Design review of a minibinder against an ArsR family regulator

Target, an ArsR family transcriptional regulator from Bacillota: MDIRELADVFKVLGDPTRLQILTLLNVRDCCVCELVPLFGISQPAVSKHLARLRTVRLVTETRRGQWVFYSINRERLKEVVAAIDPLPGLSGPLKELANRGPAPMCSAEPATGTPAAGTPTAVIKGEVR

Starting binder, 64 residues: MSSFEENFEKAFEEITKDVPDSKKERYGKAMGLIIGIIQTDNPEEAEKMMEIGEKIARKVIKRS

The predicted pose of the binder on its target:
């Protein structure tokens, strides 16, 4: 990813509402209707923010029946972080972990698949884990 | 934190060299947030990284 693409991504992120949308999607996937009451703005305005985030591929849209869910695109975020780390050590914690040995992930042997087994056990939207 | 801060400053300057000063702080916040999202599963820590990024950005802007 070149510096111009990177600048486009950060131009989209240079908005307080869009940053807050990302913090919420970092917690869990959301429908537009769940996001609207949190911001006190219209649904078209929220949808416009989501569309801008989608344009630079920071979020993805998934249809499940009649519901549309928005998810943070973690693979894209990894690409962006890697692009701003052309200098060694920008990701100091990650670099430090790599230097310590063959523990490439989190330090504690957290049961793999625990928090993000990729599949919350529930198909009920909303508050399942 | 000093080595993280130094690397952050270098990347921030490179990303924002063509950005008007009035908008550079927002880029610092954004950089902090995405680094936090990738480095931690704790949403509160990721949000604190936004504040850290904003503070580093202000420091760099003041120096230039």
């Amino acid at each position: 990813m070149d510096i111009r693409e990177l600048a486009d991504v950060f131009k989209v992120l240079g908005d307080p509402t869009r940053l807050q949308i990302l913090t919420l999607l970092n917690v869990r996937d959301c429908c537009v209707c769940e996001l609207v009451p949190l911001f006190g703005i219209s649904q078209p305005a929220v949808s416009k923010h989501l569309a801008r985030l989608r344009t630079v591929r920071l979020v993805t849209e998934t249809r499940r029946g009649q519901w549309v869910f928005y998810s943070i695109n973690r693979e894209r975020l990894k690409e962006v972080v890697a692009a701003i780390d052309p200098l060694p050590g920008l990701s100091g914690p990650l670099k430090e972990l790599a230097n310590r040995g063959p523990a490439p992930m989190c330090s504690a042997e957290p049961a793999t698949g625990t928090p993000a087994a990729g599949t919350p056990t529930a198909v009920i939207k909303g508050e399942v884990r | 934190m000093s080595s993280f801060e130094e690397n952050f400053e270098k990347a921030f300057e490179e990303i924002t060299k063509d950005v008007p000063d009035s908008k550079k702080e927002r880029y610092g916040k954004a950089m902090g947030l995405i680094i936090g999202i990738i480095q931690t599963d704790n949403p509160e820590e990721a949000e604190k990284m936004m504040e850290i990024g904003e503070k580093i950005a202000r420091k760099v802007i003041k120096r230039s």

The site was largely helical and hydrophobic. Binder helix 2 lay across target Phe10, Leu13, Leu19, Leu22, Leu77 and Val81. Helix 1 reached target Leu6, Phe10 and Ile84, while helix 3 met target Leu19, Thr23 and Val27.

All structures and binding effects reported here were computed, not measured. Each mutant was made from, and compared with, the best design so far, called the template. Edits always refer to binder residues.

1. Binding under p.Ile35Leu + p.Ile38Ala was predicted to be greatly impaired. In helix 2, Ile35 had touched target Ile84, and Ile38 had rested against target Leu77, Lys78 and Val81. The mutant could not be placed reliably. Alanine may have left that patch underfilled, though the reshaped side chain at 35 could also have been responsible. The starting design remained the template.

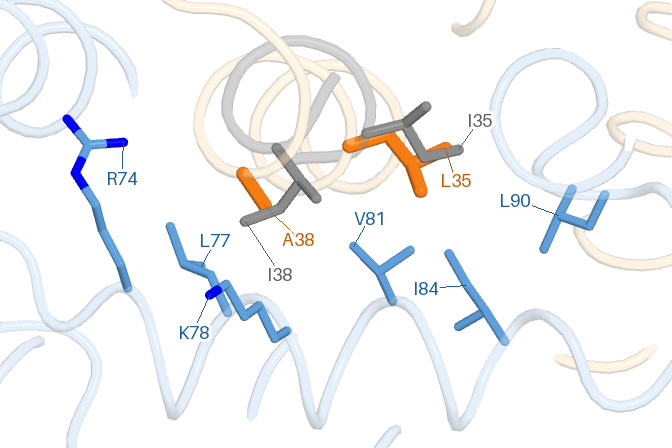
The p.Ile35Leu + p.Ile38Ala mutant on the earlier pose near target Leu77, Lys78, Val81 and Ile84, with old side chains gray, new ones orange and target residues blue. Throughout, dashed lines are the polar contacts of just the one model drawn; a bond that most other predictions lack is treated as absent in the text.

2. The short version for p.Asn7Arg + p.Ile38Val was better predicted binding. In helix 1, Asn7 had lain against target Gly89 and Leu90, whereas Arg7 formed a salt bridge with target Asp85. Val38 kept isoleucine's partners, suggesting that a smaller branched side chain sufficed. The charge pair was a plausible, though not isolated, source of the gain. This mutant became the template.

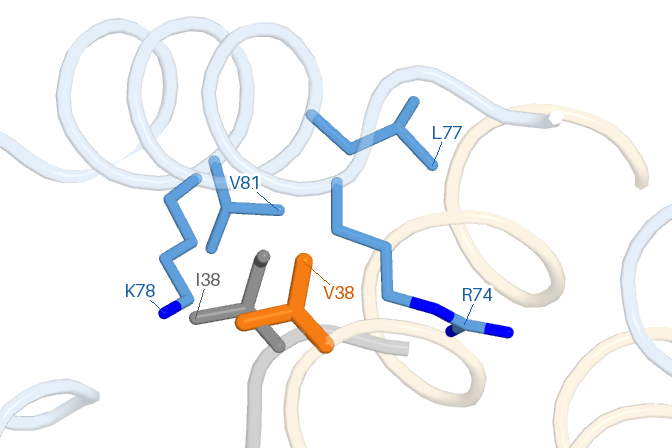
The p.Ile38Val edit beside target Leu77, Lys78 and Val81.

3. Set against the template, p.Tyr27Pro + p.Glu47Gln was modelled as binding far more weakly. Tyr27 had leaned on target Phe10, which proline only grazed, and Gln47 lost glutamate's contact with target Thr23. The binder shifted and the Arg7 salt bridge broke. Proline probably strained helix 2 besides removing an aromatic partner for Phe10. Neither edit was kept.

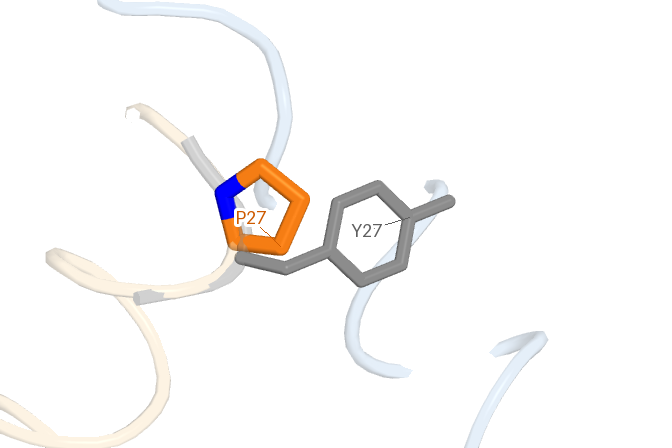
The p.Tyr27Pro edit, with the old binder laid onto the new pose and no target residue close enough to draw.

4. Swapping in p.Ser3Glu + p.Ile34Ala gave a stronger predicted binder. Position 3 had no lasting target contact either way. Ile34 had pressed against target Phe10, Leu77, Val80 and Val81, a patch that alanine hardly reached. The binder resettled: its Glu14 met target Ile3, and its Ile15 exchanged target Ile84 for Ile3 and Ala7. Less bulk at 34 may have allowed this seating, at the cost of a hydrogen bond from binder Arg26 to the target Gly14 backbone. This mutant became the template.

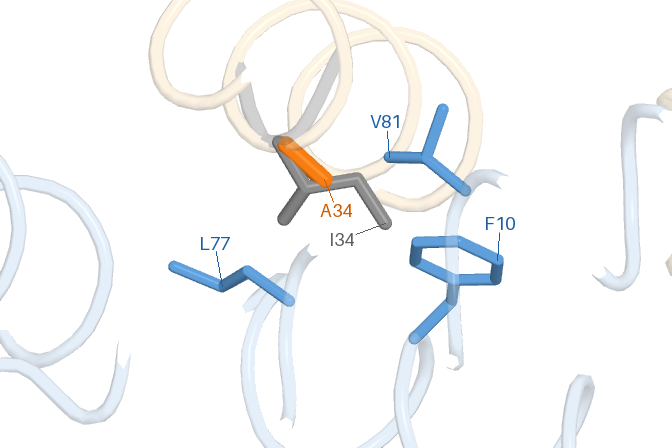
The p.Ile34Ala edit near target Phe10, Leu77 and Val81, with the old binder laid onto the new pose.

5. Where p.Ala34Ile + p.Glu51Leu was made, predicted affinity slipped. Ile34 regained its hydrophobic partners, but helix 1 lost target Ile3 and Ala7, and binder Ile15 returned to target Ile84. Position 51, in helix 3, engaged the target in neither form. The reversal supported a preference for a small residue at 34, although Leu51 could have contributed. The template stood.

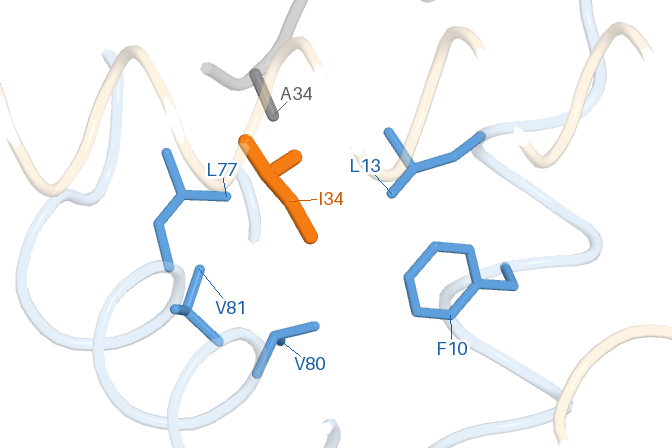
The p.Ala34Ile edit among target Phe10, Leu13, Leu77, Val80 and Val81.

6. With p.Glu14Asp + p.Pro43Ala included, the binder was expected to track the template closely. Asp14 still reached target Ile3. In helix 3, Pro43 had rested on target Val27, while alanine only brushed Asn26 and Val27. Both shorter side chains seemed tolerable despite a shift in pose, but neither was adopted.

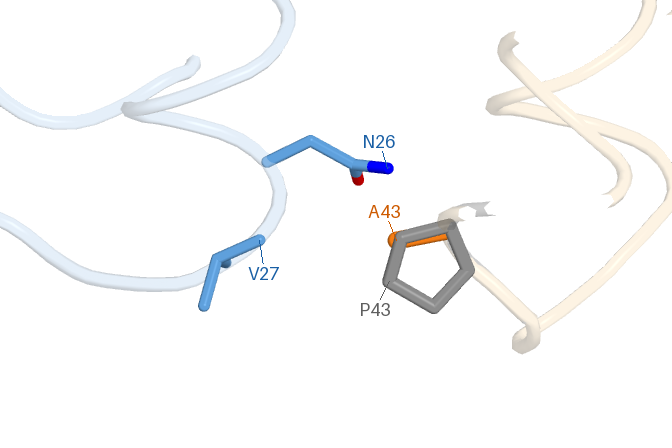
The p.Pro43Ala edit near target Asn26 and Val27, with the old binder laid onto the new pose.

7. Binding under p.Glu3Ala + p.Met50Phe was computed to be severely impaired. Met50 had touched target Leu19, but Phe50 found no stable partner, and helix 1 again lost target Ile3 and Ala7. A rigid ring may have fitted poorly where flexible methionine had reached. Position 3 stayed clear of the target, yet losing its glutamate could have mattered indirectly. Both edits were dropped.

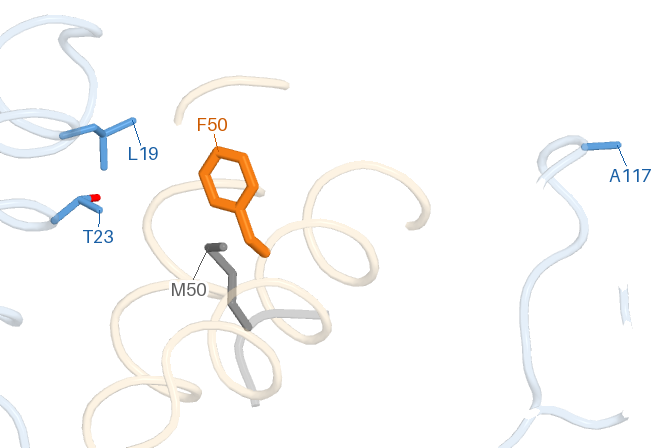
The p.Met50Phe edit with target Leu19, Thr23 and Ala117.

8. For p.Asp21Asn + p.Glu25Pro + p.Lys29Ala, the prediction was better binding. Positions 21 and 25, early in helix 2, had no persistent target contacts before or after. Lys29 had lain against target Leu19, which alanine scarcely touched, and the pose moved. The contacts did not explain the gain, though removing a charge beside leucine may have helped. This mutant became the template.

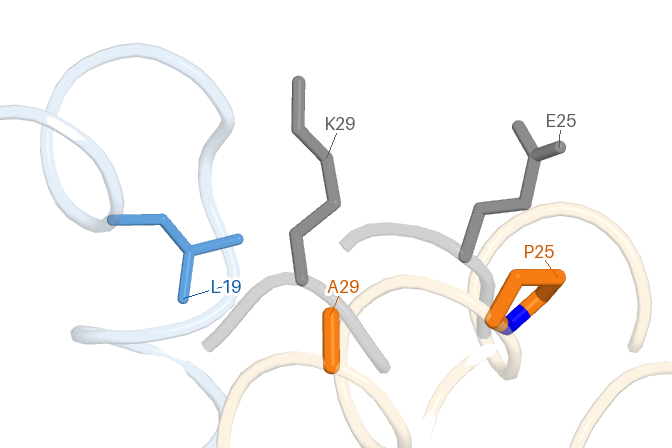
The p.Glu25Pro and p.Lys29Ala edits, shown with target Leu19.

9. Compared with the template, p.Arg26Glu + p.Leu33Phe + p.Glu44Thr was predicted to bind much more weakly. Glu26 kept target Gly14 and added Pro16, Phe33 kept leucine's partners, target Leu19, Leu22 and Thr23, and position 44 remained unengaged. However, the binder moved, separating its Ile15 from target Ala7 and its Ile37 from target Leu22. Extra bulk at 33 or charge reversal at 26 may have unseated it. The template was retained.

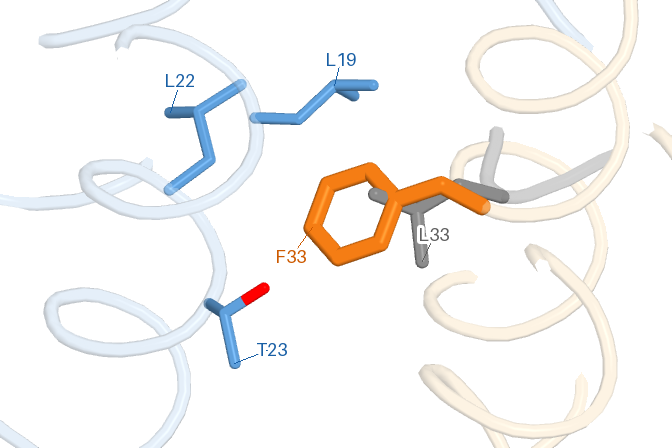
The p.Leu33Phe edit against target Leu19, Leu22 and Thr23.

10. Swapping in p.Phe4Leu + p.Ile37Glu + p.Glu47Gln left a far weaker predicted binder, with no dependable placement. Phe4 had skimmed target Leu87, Glu47 had met target Thr23, and Ile37 had nestled among target Leu22, Asn26, Ile72 and Leu77. A carboxylate in that mostly nonpolar pocket was the likeliest problem, although Gln47 had also appeared in mutant 3. None was carried forward.

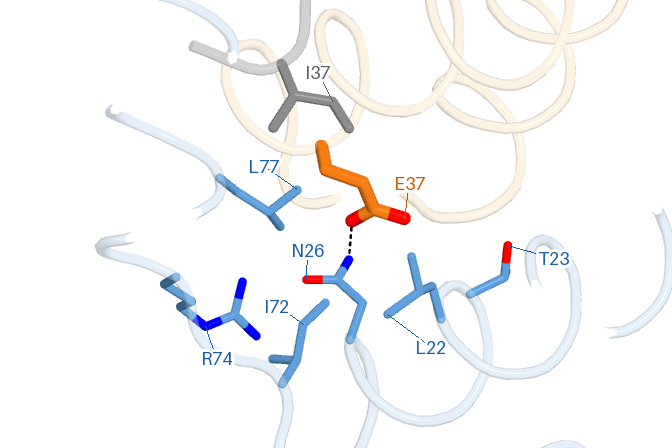
The p.Ile37Glu edit amid target Leu22, Asn26, Ile72 and Leu77.

11. Where p.Ile15Val + p.Met31Trp was made, predicted affinity fell sharply. Ile15 had spanned target Ile3, Leu6, Ala7 and Phe10, and Met31 had also touched Phe10. The mutant's position was uncertain. Valine may have been too short, or tryptophan too large, for the fit around that ring. The template was unchanged.

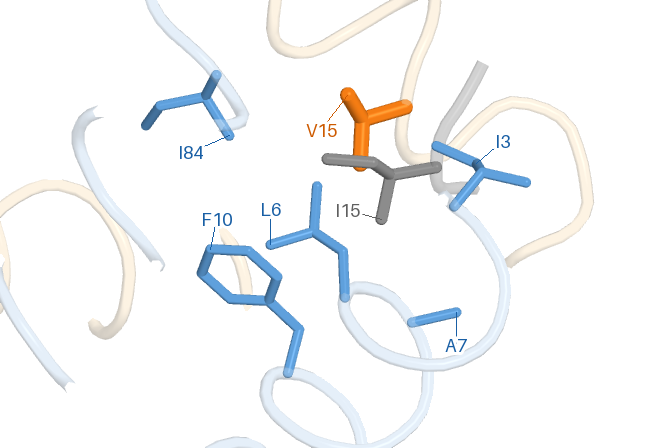
The p.Ile15Val edit near target Ile3, Leu6, Ala7 and Phe10.

12. Carrying p.Arg26Ser + p.Ala34Trp, the binder was expected to underperform the template by a wide margin. Arg26 had lain against target Gly14, and Ala34 had sat lightly over target Phe10, Leu77 and Val81. No trustworthy complex emerged. Crowding by tryptophan would fit the earlier results at 34, but serine also removed a long, basic side chain. Both edits were discarded.

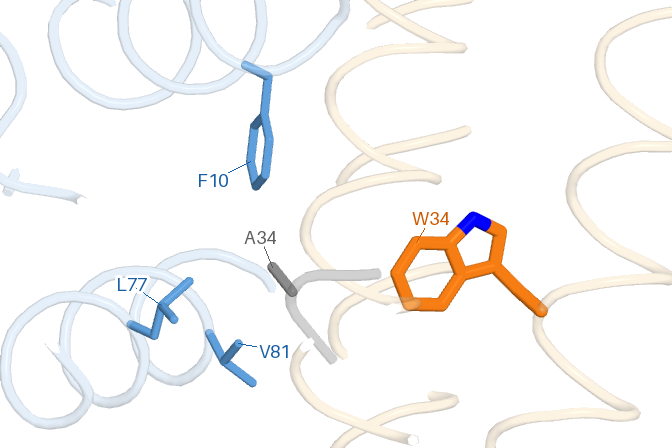
The p.Ala34Trp edit on the earlier pose, beside target Phe10, Leu77 and Val81.

13. Binding under p.Gly36Leu + p.Met49Glu was predicted to be heavily impaired. Neither Gly36 in helix 2 nor Met49 in helix 3 had held the target, and the mutant lacked a credible pose, so contacts offered no explanation. Added bulk or charge may have disturbed the binder's own fold. The template stayed.

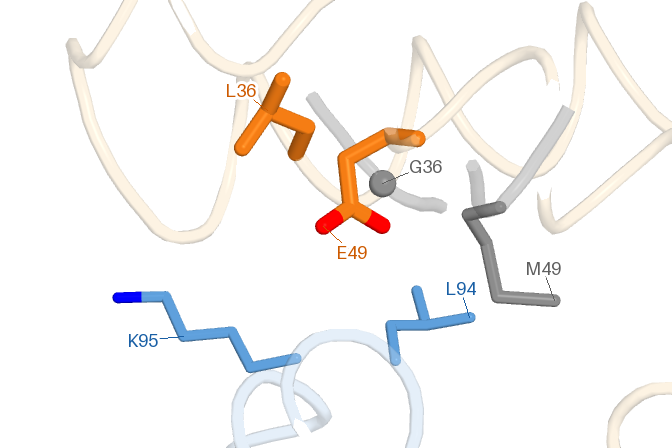
The p.Gly36Leu and p.Met49Glu edits, shown with target Leu94 and Lys95.

14. The short version for p.Met1Pro + p.Gln39Lys was little predicted change. The binder's first residue stayed free of the target. In helix 2, Lys39 reached target Ser91 where glutamine had no steady partner, and the pose shifted. That peripheral contact apparently added little, and neither edit was retained.

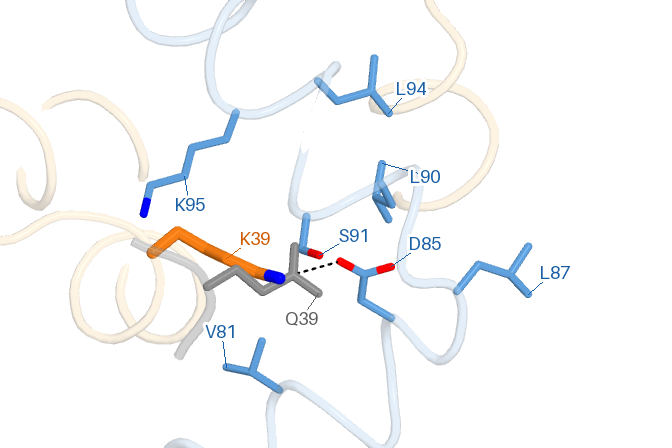
The p.Gln39Lys edit near target Asp85, Leu90, Ser91 and Leu94.

15. Against the template, p.Glu14Tyr + p.Glu45Tyr was modelled as binding more weakly. Tyr14 kept target Ile3. In helix 3, the previously unengaged position 45 now touched target Leu97 and Ala98 and hydrogen bonded to the Ala98 backbone. These additions did not explain the decline, though the accompanying shift may have compromised the main interface. The template held.

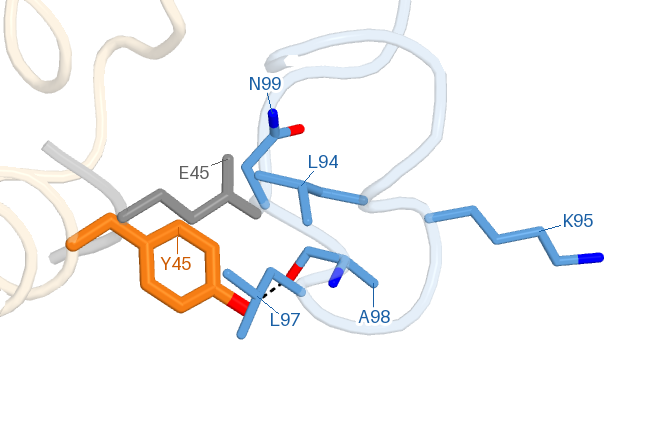
The p.Glu45Tyr edit beside target Leu97 and Ala98.

16. Swapping in p.Arg26Lys + p.Pro43Trp gave about an equally good predicted binder. Although the pose moved, Lys26 preserved the contact with target Gly14, and Trp43 that with target Val27. Lysine seemed an adequate basic substitute, and position 43 had now tolerated both small and large residues. The edits were not adopted.

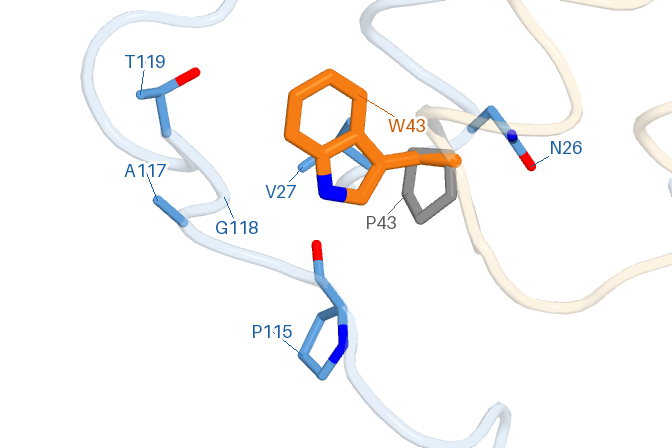
The p.Pro43Trp edit near target Asn26 and Val27, with the old binder laid onto the new pose.

17. Where p.Met31Arg + p.Ile52Thr was made, predicted affinity dropped steeply and the placement became unreliable. Met31 had touched target Phe10, while Ile52 in helix 3 had no regular target partner. Arginine probably suited that nonpolar spot poorly, and threonine may have weakened the binder's core. Neither edit was kept.

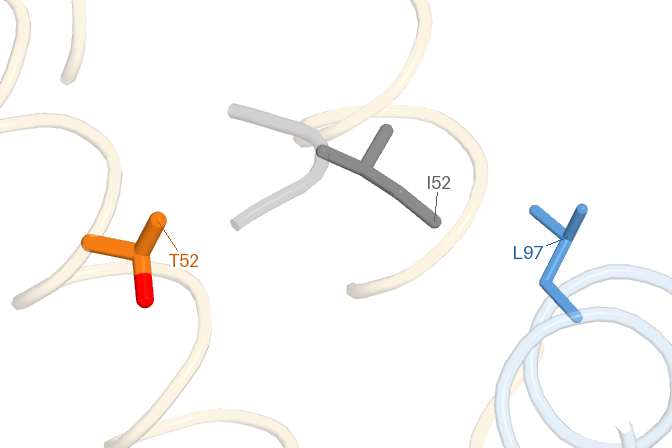
The p.Ile52Thr edit on the earlier pose, shown with target Leu97.

The best design was mutant 8, carrying p.Ser3Glu + p.Asn7Arg + p.Asp21Asn + p.Glu25Pro + p.Lys29Ala + p.Ile34Ala + p.Ile38Val. It was predicted to bind far better than the start, with a confidently modelled interface.

Final binder: MSEFEERFEKAFEEITKDVPNSKKPRYGAAMGLAIGIVQTDNPEEAEKMMEIGEKIARKVIKRS

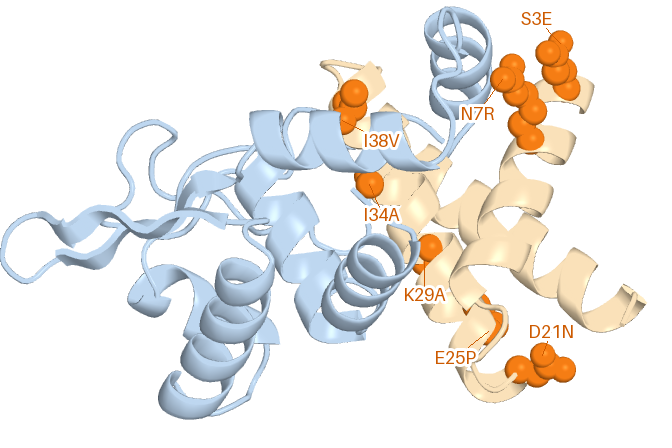
The final complex, with the target pale blue, the binder pale orange and side chains that differ from the start as orange spheres.

The predictions favored a closely fitted hydrophobic face, though combined edits left individual contributions uncertain. Binder Ile15, Tyr27, Ala30 and Met31 surrounded target Phe10. Aliphatic side chains at binder 33, 35, 37 and 38 covered target Leu19, Leu22, Ile72, Leu77, Val81 and Ile84, with small alanine preferred at 34. Around this face, the favored binder had arginine at 7 for target Asp85, a long basic residue at 26 by target Gly14, Glu47 at target Thr23 and flexible Met50 at target Leu19. Position 43 was permissive, and extra peripheral contacts brought no evident benefit.

The predictions argued against larger side chains at binder 31, 33, 34 or 50, charge at 31 or 37, proline at 27 and trimming 38 to alanine. They also favored leaving Gly36, Met49 and Ile52 alone, even though these made no lasting contact with the target.